# Fitting a nanobody to tRNA dimethylallyltransferase

How can a binder cover greasy side chains when charges and exposed backbone lie right beside them? Burying a hydrocarbon is favorable, but a polar group stripped of water needs a new partner. That was the problem posed by this site on tRNA dimethylallyltransferase from Negativicutes.

The target sequence: MEKFKLIVILGATAVGKTALSLSLAKKLSTEIISGDSMLVYKGFDIGSAKPNKTELAEVKHHLIDILPPNAKYNVMDFCDEAKKIIANLNSAGKIPILAGGTGLYIKSLIEGYEFSEDKTKSTKSYFSKNGELVYDTFVIGLRRERGALYERINKRVEMMAKDGLFEEVENLLKYTDKTSQSMQGIGYKEVVSYLNNEISKAESIENIKKNTRHFAKRQFTWYKKMPYISWYDIDGLSEDEIFEKVYFDVMRRFSSSAQI

The starting nanobody: QVQLVESGGGSAQPGGSLRLSCAVSGSSSNIFLRGWFRQAPGKQRELVARITSTGRRTNYADSVKGRFTISRDNGWNTVYLQSNSLKPEDSAVYYCNVNYENIIYEEVEAYWGQGTQVTVSS

This is the structural model for those sequences.
Amino acid sequence: MEKFKLIVILGATAVGKTALSLSLAKKLSTEIISGDSMLVYKGFDIGSAKPNKTELAEVKHHLIDILPPNAKYNVMDFCDEAKKIIANLNSAGKIPILAGGTGLYIKSLIEGYEFSEDKTKSTKSYFSKNGELVYDTFVIGLRRERGALYERINKRVEMMAKDGLFEEVENLLKYTDKTSQSMQGIGYKEVVSYLNNEISKAESIENIKKNTRHFAKRQFTWYKKMPYISWYDIDGLSEDEIFEKVYFDVMRRFSSSAQI
Amino acid sequence: QVQLVESGGGSAQPGGSLRLSCAVSGSSSNIFLRGWFRQAPGKQRELVARITSTGRRTNYADSVKGRFTISRDNGWNTVYLQSNSLKPEDSAVYYCNVNYENIIYEEVEAYWGQGTQVTVSS
């Protein structure tokens, strides 16, 4: 049986993954799977940079808003659900788009992790045994110059505050507390510290900016371990230009597939 | 800082049973996989049984299928290995293991207990 097909879009937070994933999903008449560990939680919208209601209505998104605020969620839960969705979409003649920022989740899924028992964190996988991914996969990596990326991150955080991030967190605390997994996310833990009078509002915003930039750096550490990424340097390109470059390569990569 | 303490080991006759327990303490909320391994003298450590945190999936070594059952309590504070129809070949140090997802660093960590001896008379 031929391997199920998958398109993966990776990139640091704020790089521009959402616009590309929507354009590509519409063009290919397919659906998006979220590889993010925070977007699963209902009500965590602003601080997680969840696609807005218009964007969610344009294309079906999986693994968004599937859990209450107090729920647990882990890499095994993600892999279990993503595998089902990939199989179902391929059976319907579609090549799904996995849009993600959680490197552990994406890598575990497409490399077929068997989760090591070893303390060294060495993980056996289908990829390490066979030299190939579990799926017939095209992995798209978007990147920007570091200064430009950090500028986008800082601006996004300022907009989150203006768009009601603090009110969002106050409301979520009716349904969960600071100890929940969901409240450990960047954008949420810093606001909780403010609401507990541990830091000022201005300090919470600056901490969110700093922590988001650190997260972007950790995301690139994960990507360095993924030799199969096709990288696109997108500085100075419009959304349409990025789409055209990527779409051309997707069509070439899957030219023999009836699903394109 | 997950800590694991095994108990329930000891001596048994062939065909006998032992129930191994693993008490899990510390920050256990992100544990997604729990298991039992064993190591006999001069041999490599081998998987005995694993269970996911949802309880939906179990995996057993071929050598123990139908004889051993992995389970957990409702709070996931204790993981059990019910070891029936014991054979001399089952003699080993049995280790509890968990896999923990570190959300901050996006990594999987493994933790091990100190082990409990099981000895089945020959």
């Amino acid at each position: 049986m031929e391997k199920f097909k998958l398109i993966v879009i990776l990139g640091a937070t704020a790089v521009g993954k959402t616009a590309l994933s929507l354009s590509l999903a519409k063009k290919l008449s397919t659906e998006i799977i979220s590889g993010d560990s925070m977007l699963v939680y209902k009500g965590f919208d602003i601080g997680s940079a969840k696609p807005n209601k218009t964007e969610l209505a344009e294309v079906k998104h999986h693994l968004i808003d599937i859990l209450p605020p107090n729920a647990k969620y882990n890499v095994m839960d993600f892999c279990d659900e993503a595998k089902k969705i990939i199989a179902n979409l391929n059976s319907a003649g579609k090549i799904p788009i996995l849009a993600g920022g959680t490197g552990l989740y994406i890598k575990s899924l497409i490399e077929g992790y068997e989760f090591s028992e070893d303390k060294t964190k060495s993980t056996k996988s289908y990829f390490s045994k066979n030299g190939e991914l579990v799926y017939d996969t095209f992995v798209i990596g978007l990147r920007r110059e570091r200064g430009a990326l950090y500028e986008r991150i800082n601006k996004r955080v300022e907009m989150m505050a203006k768009d009601g991030l603090f009110e969002e967190v106050e409301n979520l605390l009716k349904y969960t507390d600071k100890t929940s997994q969901s409240m450990q996310g960047i954008g949420y833990k810093e606001v909780v510290s403010y609401l507990n009078n541990e830091i000022s509002k201005a300090e919470s915003i600056e901490n969110i900016k700093k922590n988001t930039r650190h997260f972007a750096k950790r995301q690139f550490t994960w990507y360095k371990k993924m030799p199969y990424i096709s990288w696109y340097d997108i500085d100075g390109l419009s959304e349409d230009e990025i789409f055209e470059k990527v779409y051309f390569d997707v069509m070439r990569r899957f030219s023999s597939s009836a699903q394109i | 800082q997950v800590q694991l303490v095994e108990s329930g080991g000891g001596s048994a006759q062939p065909g006998g049973s032992l129930r191994l327990s693993c008490a899990v303490s510390g920050s256990s909320s992100n544990i997604f996989l729990r298991g039992w391994f064993r190591q006999a003298p001069g041999k490599q450590r081998e998987l005995v049984a694993r269970i996911t945190s949802t309880g939906r999936r179990t995996n057993y070594a071929d050598s123990v299928k139908g004889r051993f059952t992995i389970s957990r309590d409702n709070g996931w504070n204790t993981v059990y290995l019910q070891s029936n129809s014991l054979k001399p070949e089952d003699s080993a140090v049995y280790y509890c293991n968990v896999n923990y997802e570190n959300i901050i660093y996006e990594e999987v960590e493994a933790y091990w207990g100190q082990g409990t001896q099981v000895t089945v008379s020959s």

Every structure and outcome here came from computation, and none from an assay. Each design added mutations to the incumbent, the best nanobody so far, and was compared with it.

## R57Y + E101D + I103L

In the starting nanobody, Arg57 in CDR2 formed a salt bridge with target Asp80. In CDR3, Glu101 hydrogen-bonded to the target's Val75 backbone and Tyr105, while Ile103 rested on target Gln181. The mutations made the modelled interaction much weaker. No reliable pose emerged, perhaps because tyrosine lacked the charge and aspartate the reach.

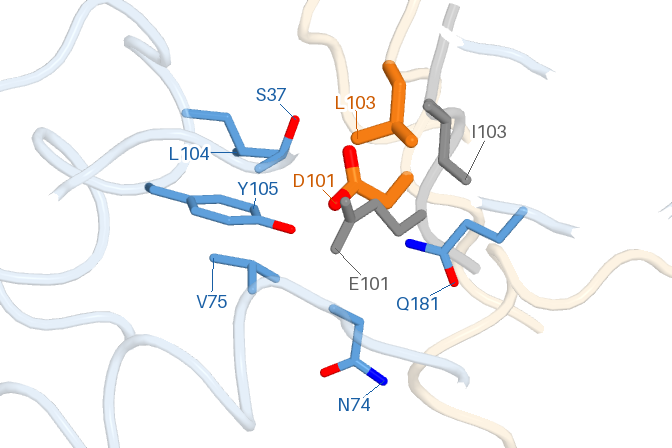
E101D and I103L near target Val75, Tyr105 and Gln181, with old side chains gray, new ones orange and target residues blue. The close-ups each come from a single predicted structure, whose polar contacts are dashed; the discussion ignores those that don't recur across predictions.

## R50K + N99D + A110P

The binder's Asn99 hydrogen-bonded to the backbone of target Ser116, on a loop that binder Arg50 and Ala110 only grazed. The modelled interaction weakened sharply. With no dependable structure, the cause stayed unclear.

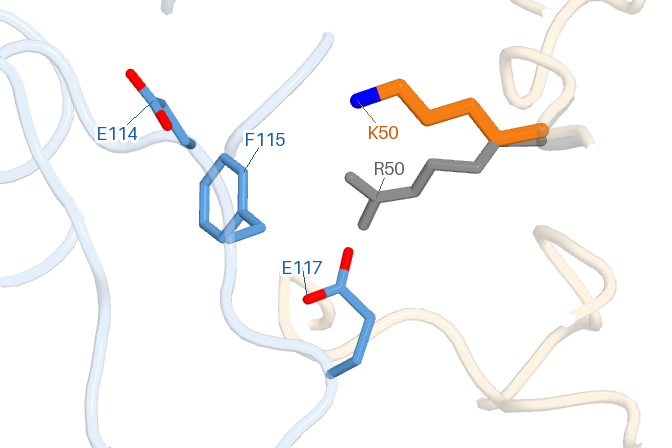
R50K, laid onto the earlier pose, near target Glu114, Phe115 and Glu117.

## F32W + N97K + A110W

Phe32 in CDR1 nestled among target Asn74, Val75, Met76 and Phe115; binder Asn97 and Ala110 brushed target Glu117. A far weaker modelled interaction followed, without a convincing pose. The larger side chains may have crowded the interface.

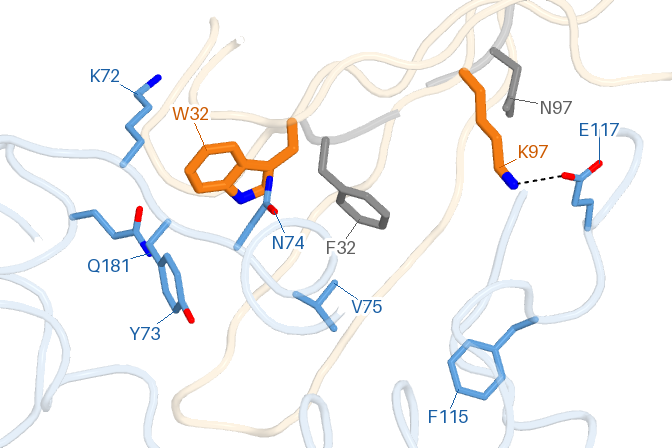
F32W and N97K near target Asn74, Val75, Phe115 and Glu117.

## F32G + I103V

This design removed the same phenyl ring and trimmed the isoleucine lying on target Gln181. The modelled interaction became much weaker, and the nanobody's placement uncertain. Lost aromatic packing was a plausible cause.

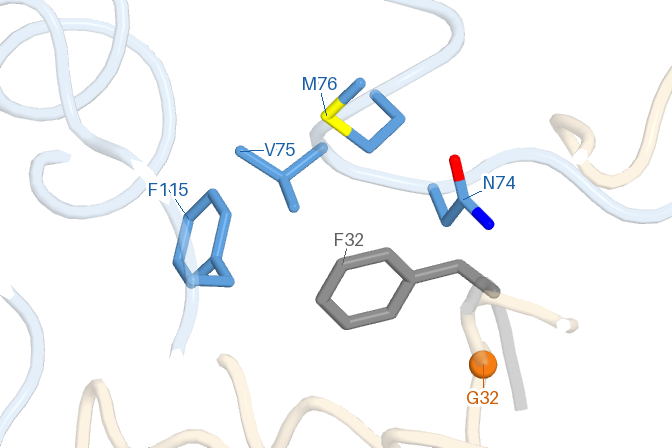
F32G beside target Asn74, Val75, Met76 and Phe115.

## R50L + N97K + E106T

Glu106 in CDR3 lay against target Thr102 and Phe215 and hydrogen-bonded to the target's Gly103 backbone; binder Arg50 and Asn97 made only glancing contacts. The result was a much weaker modelled interaction. No pose was trustworthy, though threonine may have been too short for that bond.

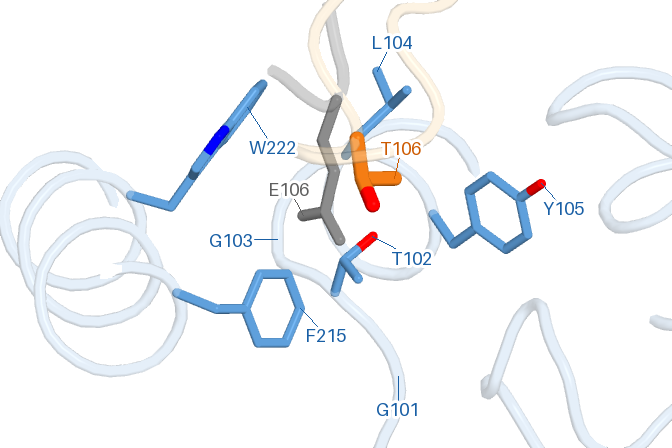
E106T near target Thr102, Gly103 and Phe215.

## F32S + T52F + A110R

Here the well-packed binder Phe32 changed along with Thr52 and Ala110, which skimmed target Met76 and the target's Ser116 loop, respectively. The modelled interaction weakened greatly. No clear pose remained, possibly reflecting the lost ring at position 32.

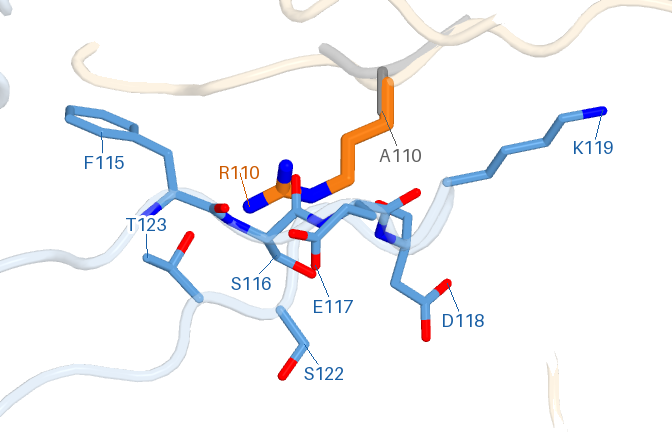
A110R, laid onto the earlier pose, near target Ser116, Glu117, Asp118 and Lys119.

## T52P + R56D + E101P

Binder Thr52 hardly reached the target and Arg56 had no regular partner, whereas Glu101 bonded to target Val75 and Tyr105. This design's modelled interaction was far weaker, leaving the starting nanobody as the incumbent. The pose was unresolved; proline could not supply glutamate's hydrogen bonds and may have distorted the loops.

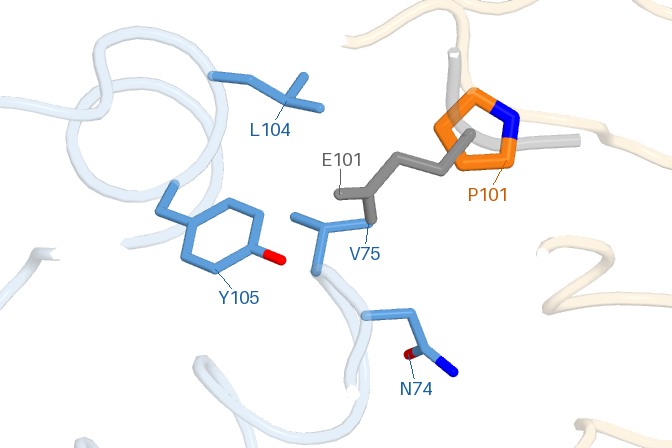
E101P, laid onto the earlier pose, near target Asn74, Val75, Leu104 and Tyr105.

## S29G + T52R

Ser29 in CDR1 leaned on target Lys72, and Thr52 in CDR2 just reached target Met76. The modelled interaction grew stronger, and both mutations entered the incumbent.

Gly29 hydrogen-bonded to target Lys72 through its backbone. Arg52 lay along target Met76 and formed salt bridges with target Asp77 and Asp80, while binder Thr54 gained a hydrogen bond to target Asp77. Arginine probably suited this patch by offering a hydrocarbon stem to the methionine and a positive tip to the acids, although neither mutation was tested alone.

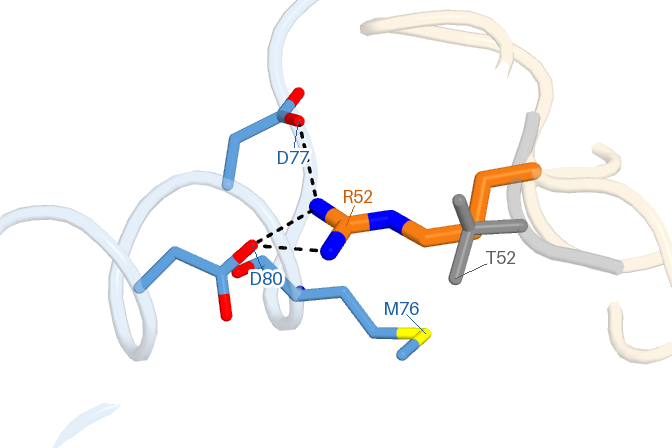
T52R beside target Met76, Asp77 and Asp80.

## F32Y + T54Y + I103R

Binder Phe32 occupied its hydrophobic patch, Thr54 bonded to target Asp77, and Ile103 touched target Gln181. Changing them weakened the modelled interaction.

Tyr32 kept the ring's contacts, and Arg103 added hydrogen bonds to target Ser37, Tyr73 and Tyr105. However, Tyr54 left target Asp77 for Lys72 and Asn74, and binder Val108 lost target Phe115. The new bonds apparently did not repay those losses.

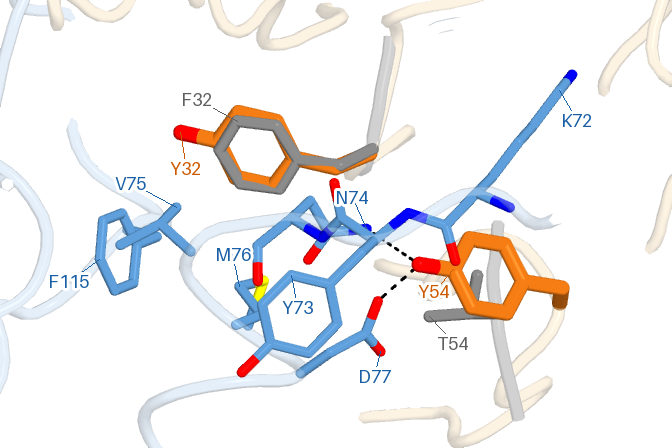
F32Y and T54Y near target Lys72, Asn74, Asp77 and Phe115.

## N99Y + E101D + V108L

Within CDR3, Asn99 now only grazed the target, Glu101 retained its bonds, and Val108 sat against target Leu104 and Phe115. The modelled interaction came out much weaker.

Tyr99 and Leu108 both touched target Phe115, but Asp101 kept only the bond to the target's Val75 backbone. Being one carbon shorter than glutamate probably cost it target Tyr105 and the surrounding packing.

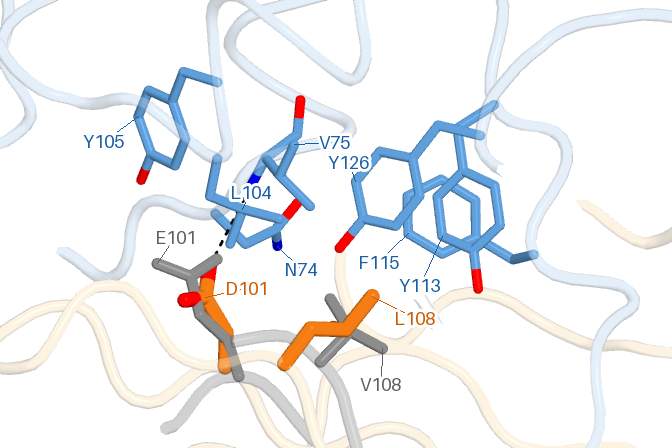
E101D and V108L near target Val75, Leu104, Tyr105 and Phe115.

## R50T + E101Y + E109W

Binder Arg50 and Glu109 lightly touched target Ser116 and Lys119, respectively, and changed together with the hydrogen-bonded Glu101. The modelled interaction lost a great deal of strength.

Tyr101 preserved the packing but not the hydrogen bonds. The nanobody shifted, meeting target Tyr126 and Phe127 while its Phe32 left target Phe115. Packing alone seemed a poor substitute for the carboxylate.

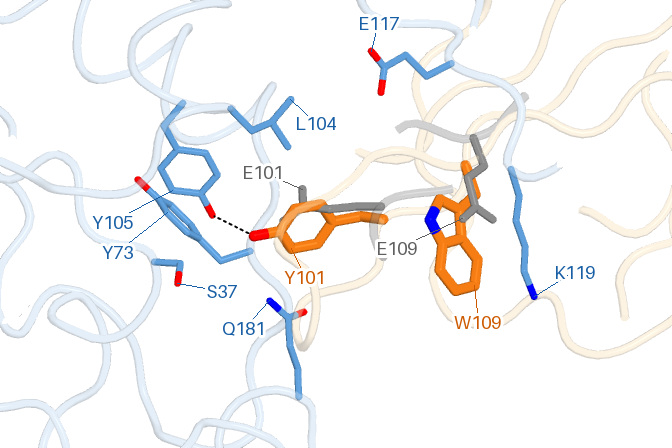
E101Y and E109W near target Leu104, Tyr105 and Lys119.

## I104E + E106N + A110N

In CDR3, Ile104 and Glu106 used their backbones to bond to target Arg218 and Trp222, respectively. Glu106 also lay against target Thr102 and Phe215, and Ala110 against target Lys119. A stronger modelled interaction made this design the incumbent.

Both backbone bonds survived. Glu104 added a salt bridge to target Arg218, Asn106 tucked against target Gly103, Leu104 and Trp222 and bonded to that leucine's backbone, and Asn110 made little contact. Moving the negative charge toward an arginine plausibly helped, as may the neutral amide's fit.

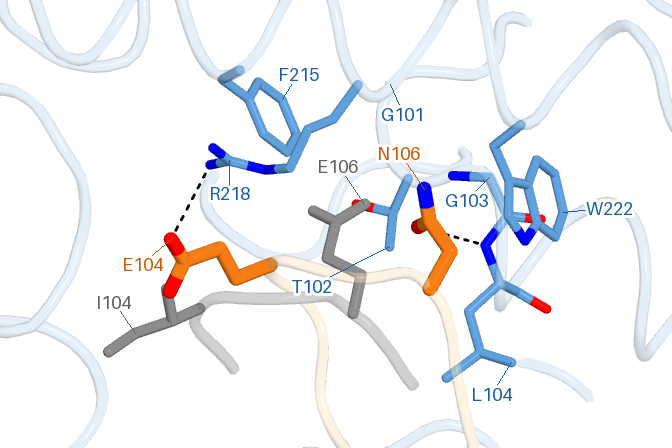
E106N and I104E near target Gly103, Leu104, Arg218 and Trp222.

## G29N + N99L + I103V

By now binder Gly29 only brushed target Lys72, Asn99 had no steady partner, and Ile103 rested on target Thr102 and Tyr105. The modelled interaction strengthened, and all three mutations were carried forward.

Asn29 hydrogen-bonded to the target's Lys72 and Thr179 backbone, Leu99 settled on target Phe115, and Val103 kept isoleucine's contacts. The gain likely came from pairing polar with polar and greasy with greasy. I103V had earlier accompanied F32G, which cast further suspicion on removing that ring.

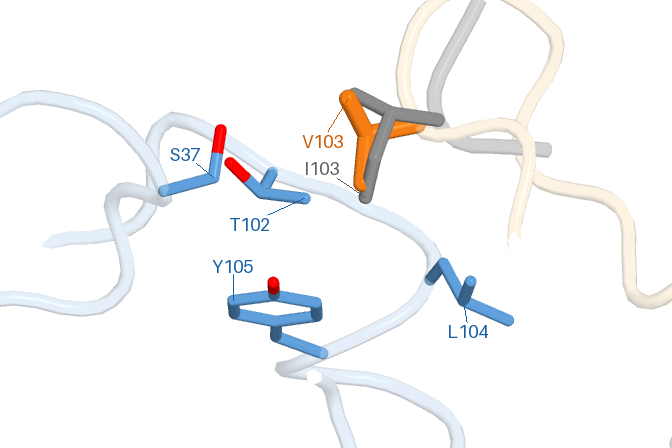
I103V near target Ser37, Thr102, Leu104 and Tyr105.

## S28T + L33A

In CDR1, Ser28 made no lasting contact, while Leu33 covered target Met76 and Phe115. The modelled interaction got weaker. Neither new residue engaged the target, suggesting that alanine was too small to cover this patch.

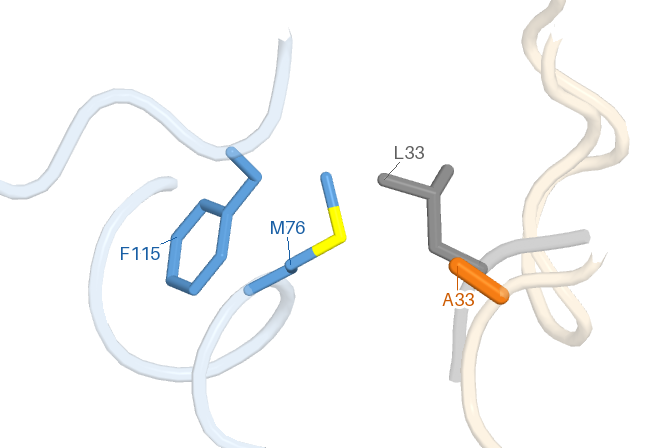
L33A beside target Met76 and Phe115.

## R52E + T54I

Binder Arg52 paired with target Asp77 and Asp80, and binder Thr54 hydrogen-bonded to target Asn74 and Asp77. Replacing them gave a weaker modelled interaction. Glu52 and Ile54 retained the packing but lost those polar bonds, and glutamate probably also repelled the target's acids.

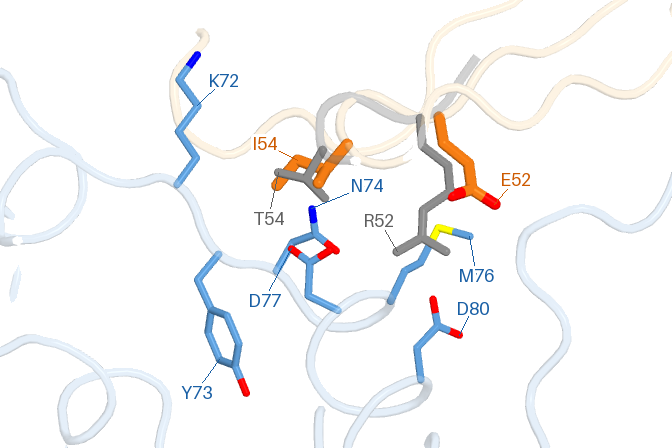
T54I and R52E near target Asn74, Met76, Asp77 and Asp80.

## L33Y + Y105P + N106S

Binder Leu33 touched target Met76 and Phe115, the binder's own Tyr105 lay on target Arg218, and its Asn106 bonded to the target backbone. The modelled interaction turned far weaker. With no credible pose, crowding, loop distortion and lost bonds all remained possible reasons.

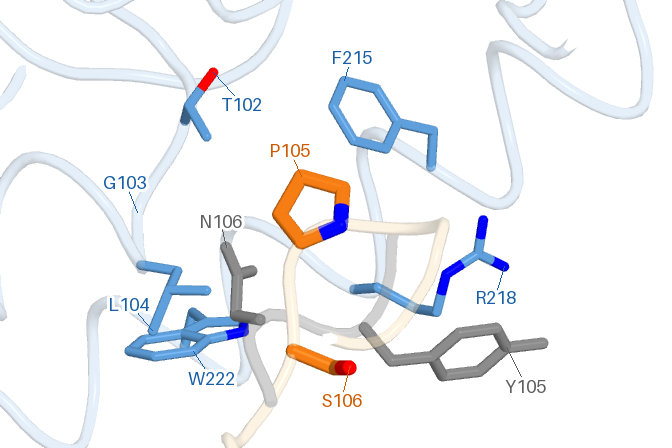
N106S and Y105P near target Gly103, Leu104, Arg218 and Trp222.

## S29N + T52R + N99L + I103V + I104E + E106N + A110N

These accumulated mutations defined the best design, whose modelled interaction was far stronger than the starting nanobody's.

Its sequence: QVQLVESGGGSAQPGGSLRLSCAVSGSSNNIFLRGWFRQAPGKQRELVARIRSTGRRTNYADSVKGRFTISRDNGWNTVYLQSNSLKPEDSAVYYCNVLYENVEYNEVENYWGQGTQVTVSS

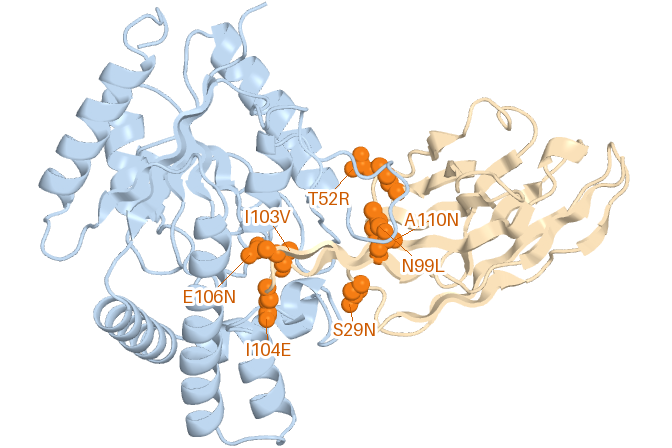
The final complex, with the target pale blue, the binder pale orange and side chains differing from the start as orange spheres.

So what did this target want? Because mutations came in groups, each preference remained an inference. The predictions favored hydrophobic cover for target Met76, Leu104 and Phe115, supplied by binder Phe32, Leu33, Leu99 and Val108. They also favored complementary charges: binder Arg52 facing target Asp77 and Asp80, and binder Glu104 facing target Lys189 and Arg218. Hydrogen bonds came from small polar side chains at binder positions 29, 54 and 106, and from glutamate's full reach at 101.

The predictions argued against replacing the binder's Phe32 or Glu101, shrinking its Leu33, putting an acid at position 52, or introducing proline into the contacting loops.